# Side-chain swaps in a nanobody against a DUF433 domain protein

## The covered surface

The nanobody covered a patch of helices and adjoining loops on a DUF433 domain-containing protein from Chloroflexota, where acidic side chains lay among aliphatic and aromatic ones. All structures were computer models, and the effects on binding were predicted from them rather than measured.

Target sequence: MLKQFKPSDLVVEVVNGEPYKYYPLGEHVVMAPGVCGGRPTFKYTRLEVEIVLVDLKAGYSIDDVIVDFQRSNLTKEAVQEAIDLAQEAFLTSSKSALPAAV

Starting nanobody: EVQLVESGGGLVQAGESLRLSCAASGSLSDFMIAGWYRQPPGKQREGVAAINTGGGTGYAESVKGRFAISKANAKNTVYLQMNSLRPEDTAVYYCKVRRYLTLYWGQGTQVTVSS

This is the structural model for those sequences.
């Protein structure tokens, strides 16, 4: 499981004169209260990480996804971070799936 | 279920233009993204252009400045204007639309650019 955020982890930035509040999962991926229900999105966007991961699962390349979401300024680095986060979440959760030692 | 029908493909000379059309059976305003992909002979399919509900566009670097994507919501149609065509643009061109997590594809239309 990913680390649970504390209220003090909240980052506040000013973007175009308005506050932008988020919990960072990395440099590119955030959980922003009030944006997509707080689900993971790419920073400064309403683009959910899930949408990108579903495309990659369906066999689309990172370059294809970048074309589709170019207006969101989606980068290869951001997509790679999303992949890395999903991998870490799975591997961390799988460790706790084993029964306790006798 | 959504059906997509591409048209406008064909054989042209290098430097010429074509306009592809993709007619959708549902309302285009219901889709988050509409776009064009292509599969060159013997190569993997690649993204070409996309347009979102607000009219924002994205392009592959290889086609920027030559291709223009647009849509007509009243006609439920997405267009790809392809100018200054090159032999490297030869491919089957596919229309794609996205409704949140669901993707719909057309059958494809062949574009062949001879030198």
């Amino acid at each position: 499981m990913l680390k649970q955020f504390k209220p003090s982890d909240l980052v506040v930035e000013v973007v175009n004169g308005e506050p932008y509040k988020y919990y960072p999962l990395g440099e590119h991926v955030v959980m922003a209260p009030g944006v997509c229900g707080g689900r993971p999105t790419f920073k400064y966007t309403r683009l959910e990480v899930e949408i990108v991961l579903v495309d990659l699962k369906a066999g689309y390349s990172i370059d294809d996804v970048i074309v589709d979401f170019q207006r969101s300024n989606l980068t290869k680095e951001a997509v790679q971070e999303a992949i890395d986060l999903a991998q870490e979440a799975f591997l961390t959760s799988s460790k706790s799936a084993l029964p306790a030692a006798v | 279920e959504v059906q997509l029908v591409e048209s406008g493909g064909g054989l042209v000379q290098a430097g010429e233009s074509l306009r592809l059309s993709c007619a959708a059976s549902g309302s285009l305003s219901d889709f988050m993204i509409a776009g064009w992909y292509r599969q060159p002979p013997g190569k993997q399919r690649e993204g070409v252009a996309a347009i979102n509900t607000g009219g924002g566009t994205g392009y592959a670097e290889s086609v920027k400045g030559r291709f223009a994507i647009s849509k007509a919501n009243a006609k439920n149609t997405v267009y790809l204007q392809m100018n200054s065509l090159r032999p490297e643009d030869t491919a089957v061109y596919y229309c794609k639309v996205r409704r949140y997590l669901t993707l719909y594809w057309g059958q494809g239309t062949q574009v062949t650019v001879s030198s």

Residues are numbered sequentially along each chain, not by an antibody scheme. Every swap was in the binder, and each variant was compared with the parent sequence, the best design at that point.

## The interface around target Y60 and D68

The I33A/A50Y variant was predicted to leave the binder far less able to bind, and could not be placed reliably. In the parent, I33 (CDR1) lay against target D68 and F69, and A50 (CDR2) against D68. Alanine may have left a gap, or tyrosine may have crowded the site.

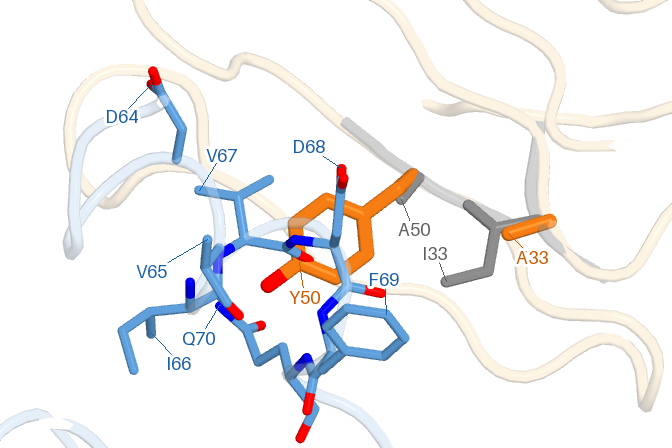
I33A/A50Y laid onto the parent's pose beside target D64 to Q70, with old side chains gray, new ones orange and target residues blue. Dashes in these pictures mark polar contacts in a single prediction; the discussion ignores those that don't recur across predictions.

With L103T in CDR3, the modelled interaction lost strength. Leucine had rested on target Y60, whereas the threonine variant had no dependable binding mode. The shorter, β-branched side chain may have reached the ring poorly.

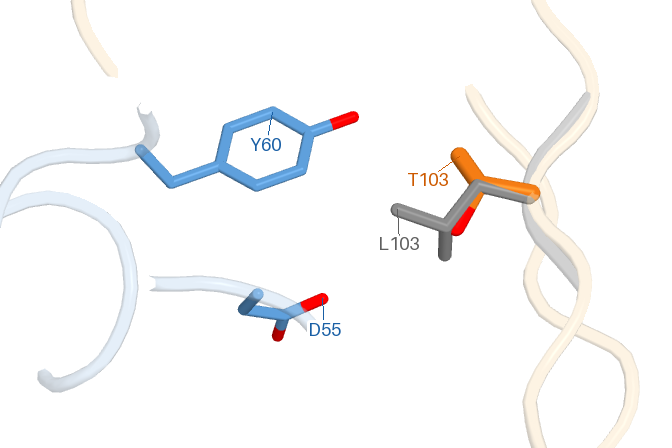
L103T with target D55 and Y60.

I33L likely bound more tightly than the parent, according to the models, and was carried forward. Isoleucine had touched target D68 and F69, while leucine touched only D68, so the contacts did not explain the gain. Moving the branch away from the backbone may have eased the fit.

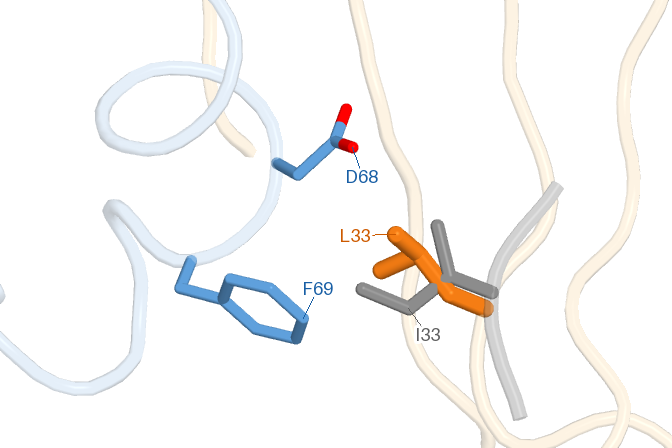
I33L with target D68 and F69.

## CDR3 and the neighbouring loops

The predicted effect of Y100S/L101Y, both in CDR3, was to reduce binding sharply. Y100 had hydrogen-bonded to target E48 and leaned on I51, while L101 covered target E50 and I51. The variant's placement was uncertain. Serine probably lacked the reach, and tyrosine may have been too large for the leucine's place.

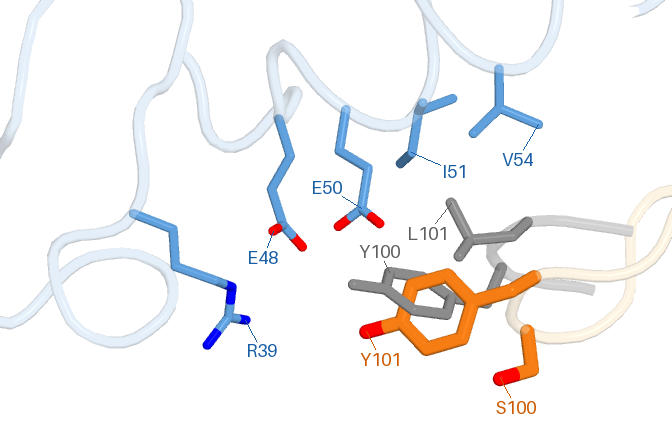
Y100S/L101Y laid onto the parent's pose near target R39, E48, E50, I51 and V54.

In our computational screen, G54D/L103N was predicted to strengthen binding, and both swaps joined L33 in the parent. In CDR2, glycine had no stable partner, but aspartate formed a salt bridge with target R71. N103 traded leucine's packing on target Y60 for hydrogen bonds to Y60 and D55, and binder K96 settled against Y60. Both swaps supplied complementary polar groups, and either could have driven the gain.

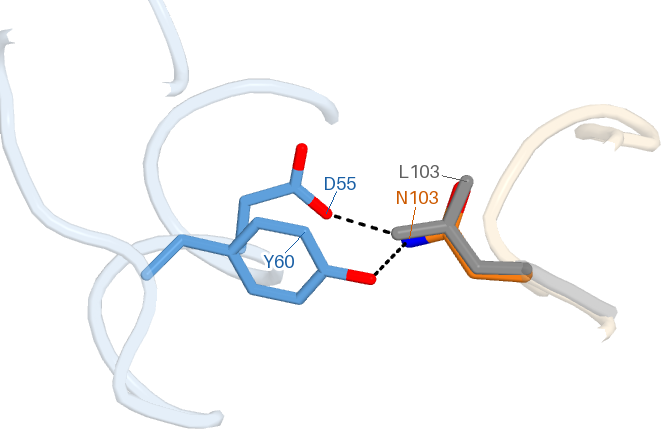
L103N with target D55 and Y60.

Y100W/L101R was expected to leave the binder much less able to bind. Tryptophan gave up tyrosine's hydrogen bond to target E48 and only grazed E48 and I51. R101 formed a salt bridge with target E50 but lost leucine's contact with I51. Binder M32 and L33 also slipped off target I51 and F69, respectively. The new charge pair apparently could not repay the lost packing.

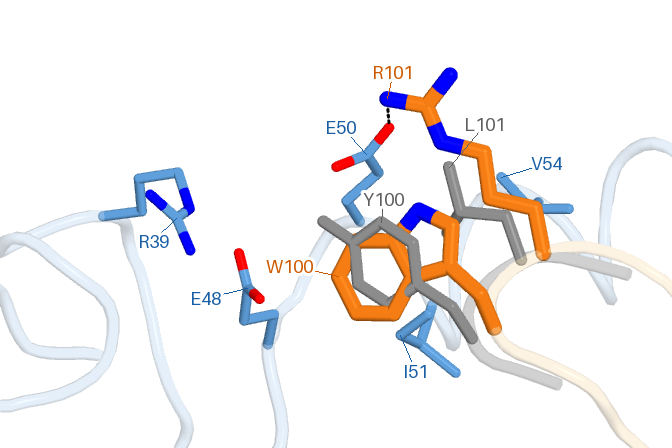
Y100W/L101R with target R39, E48, E50, I51 and V54.

The computed interaction of L33Y/L101E was far weaker, and no trustworthy complex emerged. In this parent, L33 had fitted against target D68 and F69, and L101 against E50 and I51. Tyrosine may have overfilled the first site, while glutamate would have brought a negative charge beside target E50.

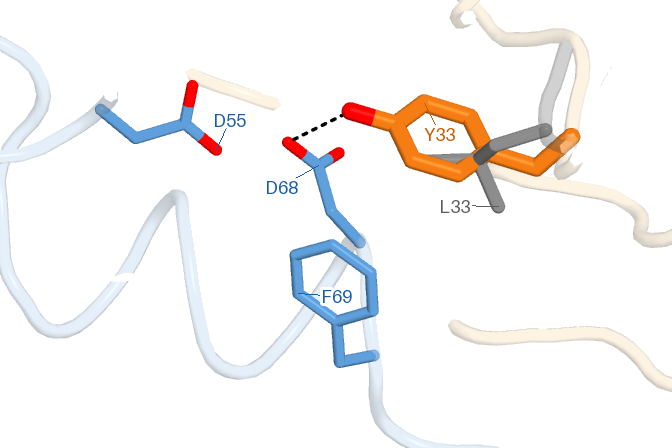
L33Y with target D55, D68 and F69.

R98Y in CDR3 was modelled as a much looser binder, with an unresolved orientation. Arginine had formed a salt bridge with target D55, hydrogen-bonded to the backbone of I51 and lain against F69. This single swap suggested that a rigid, neutral ring could not replace a flexible cation here.

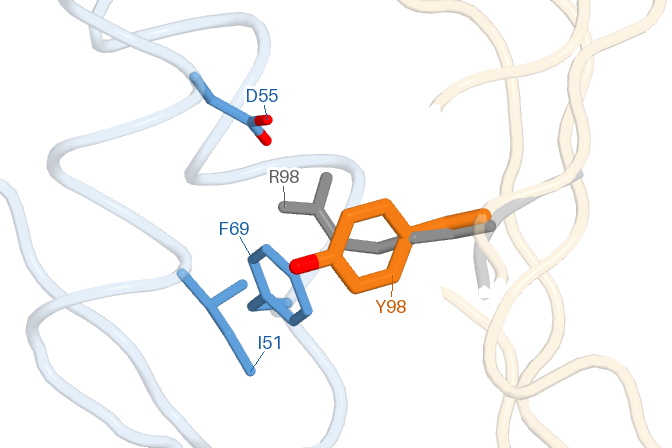
R98Y laid onto the parent's pose near target I51, D55 and F69.

Y59R/N103S was predicted to reduce binding greatly, and the models gave it no clear placement. Y59 (CDR2) had made a backbone hydrogen bond to target Q70, and N103 had bonded to target D55 and Y60. Serine may have been too short to span that pair, although the arginine could also have been responsible.

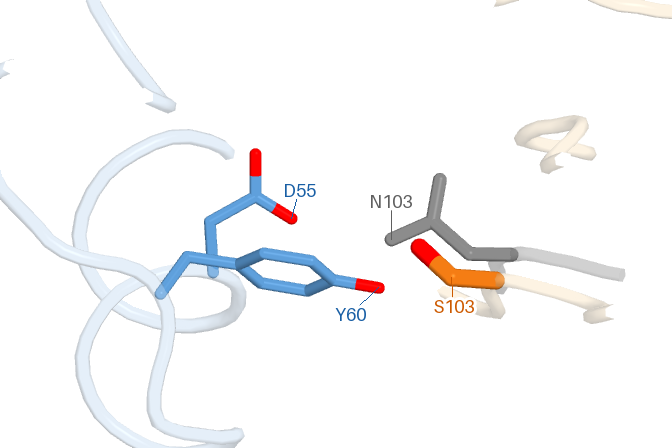
N103S with target D55 and Y60.

## The CDR2 edge and the central contacts

In the screen, G56D/Y59P was predicted to weaken binding substantially. At CDR2 position 56, aspartate pressed against target R71, which glycine had only brushed, but formed no salt bridge. P59 lost the backbone hydrogen bond to target Q70. Proline lacks an amide hydrogen and restricts the backbone, which plausibly accounted for part of the loss.

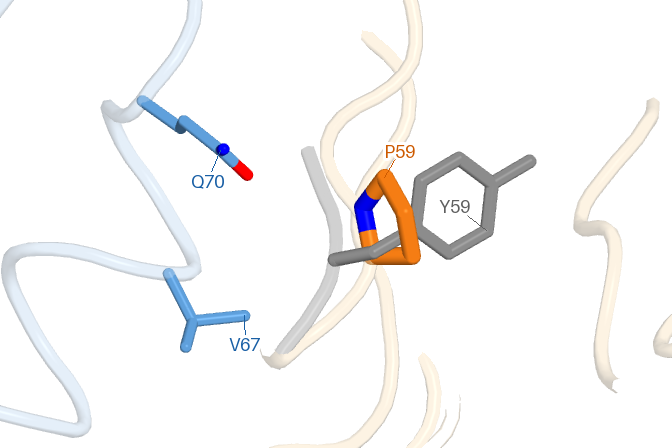
Y59P with target V67 and Q70.

L33I/Y100W was expected to leave the binder far less able to engage the target, and its position was poorly defined. L33 had contacted target D68 and F69, and Y100 target E48 and I51. The variant undid a favorable swap and again removed the hydroxyl available to E48, so both changes may have contributed.

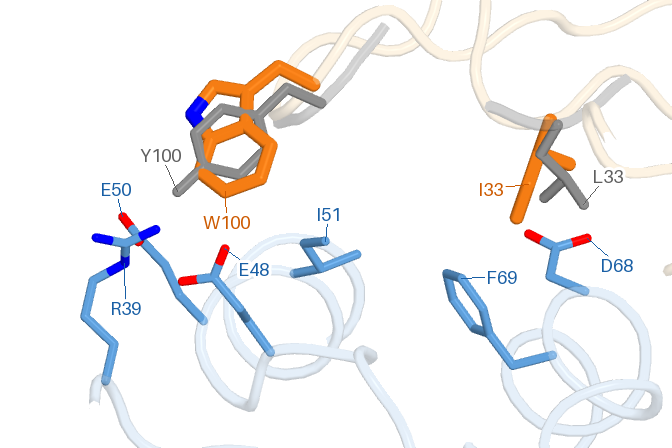
L33I/Y100W with target R39, E48, E50, I51, D68 and F69.

With G58P/L101Y, the modelled interaction lost much of its strength and had no convincing geometry. G58 (CDR2) had skimmed target V67 and Q70, while L101 sat on target E50 and I51. Proline may have distorted the backbone, or tyrosine may have been too bulky.

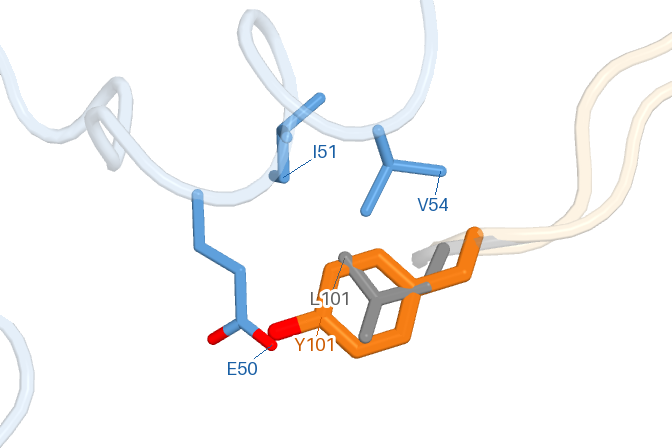
L101Y with target E50, I51 and V54.

L33I/N103L, which restored two starting residues, was predicted to bind far more loosely. I33 kept the contacts with target D68 and F69, and binder R98 gained packing on target I51. L103 lay on target Y60 without asparagine's hydrogen bonds to D55 and Y60. This was consistent with a polar preference at 103, though leucine had already outperformed isoleucine at 33.

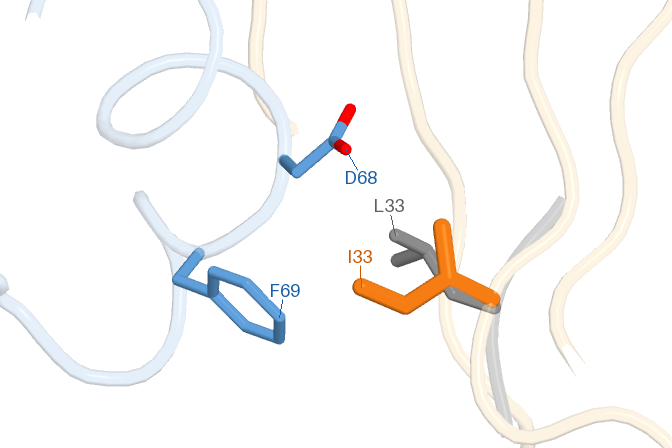
L33I with target D68 and F69.

## The interface around target E48, D55 and R71

The computed effect of R98K/Y100R was to improve binding, and both swaps entered the parent. K98 kept the salt bridge to target D55 and the contact with F69, but lost the hydrogen bond to the I51 backbone. R100 replaced tyrosine's hydrogen bond with salt bridges to target E48 and E50 while still resting on I51. Binder M32, L101 and N103 gained packing on target F69, V54 and Y60, respectively. Attraction to the glutamates may have outweighed repulsion from nearby target R39, although neither swap was tested alone.

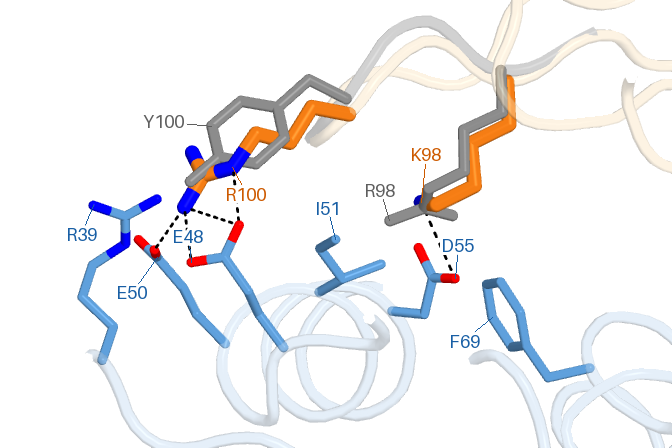
R98K/Y100R with target R39, E48, E50, I51, D55 and F69.

In the screen, D54G/R100Y was predicted to weaken binding markedly. G54 lost the salt bridge to target R71. Y100 kept the contact with target I51 but not the salt bridges to E48 and E50, and binder M32 left target F69. The result suggested that these charge pairs mattered, without separating their contributions.

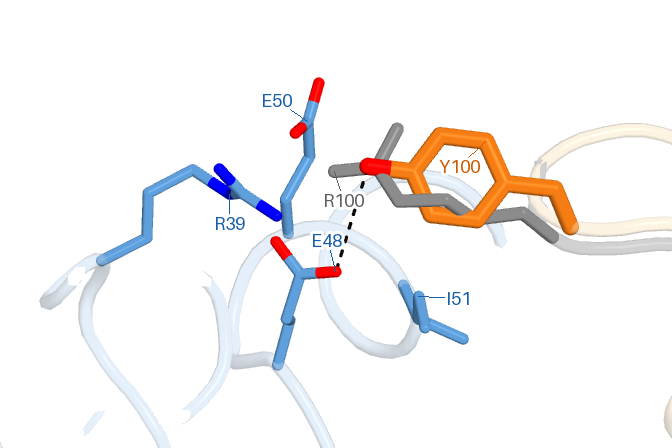
R100Y with target R39, E48, E50 and I51.

T57L/N103Y was expected to leave the binder much less able to bind. CDR2 position 57 stayed at the fringe of target Q70 and R71. Y103 lay against target D55 and Y60 and hydrogen-bonded to D55 and D68, but no longer to Y60. Binder Y37 lost its hydrogen bond to D68, and binder K96 its packing on Y60. The larger ring may have gained its contacts at its neighbours' expense.

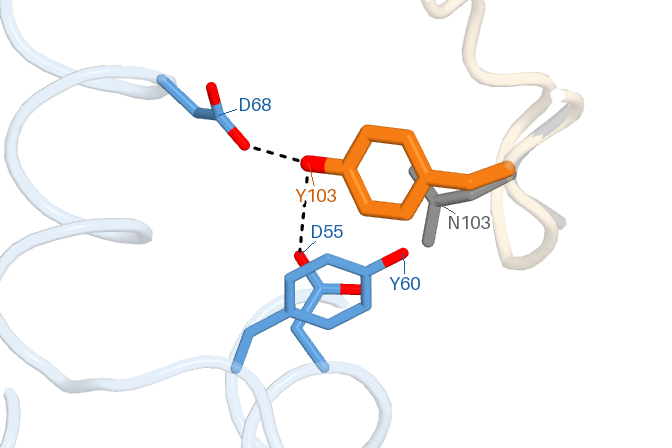
N103Y with target D55, Y60 and D68.

## The interface as a whole

The best design carried I33L/G54D/R98K/Y100R/L103N. It was predicted to bind far better than the starting nanobody, with a confidently modelled interface.

Final nanobody: EVQLVESGGGLVQAGESLRLSCAASGSLSDFMLAGWYRQPPGKQREGVAAINTDGGTGYAESVKGRFAISKANAKNTVYLQMNSLRPEDTAVYYCKVKRRLTNYWGQGTQVTVSS

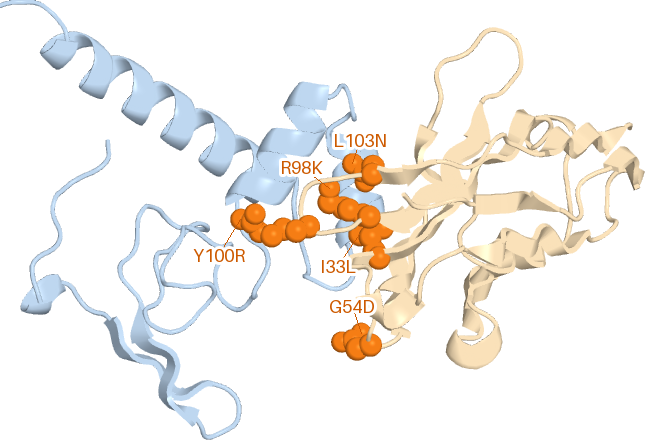
The final complex, with the target pale blue, the binder pale orange and side chains differing from the start as orange spheres.

The predictions favored long cations facing the target's acids: binder K96 at D68, K98 at D55 and R100 at E48 and E50. At the CDR2 edge they favored an acid, D54, opposite target R71. Between these charges, medium-sized hydrophobic side chains suited the surface: binder M32 on I51 and F69, L33 on D68 and F69, and L101 on E50, I51 and V54. Position 103 appeared to want a compact amide linking target D55 and Y60.

Binder Y37 and W105 against target Y60, and the backbone hydrogen bonds of binder G47 and Y59 to target D64 and Q70, persisted in the final model. Of these residues, only Y59 was varied.

The predictions disfavored tyrosine at 98 and threonine at 103, each tested alone. Evidence from paired swaps, and so less certain, argued against tyrosine at 33, 50, 101 or 103, tryptophan or serine at 100, a charge at 101, and proline at 58 or 59. New contacts were not enough when the surrounding ones were lost.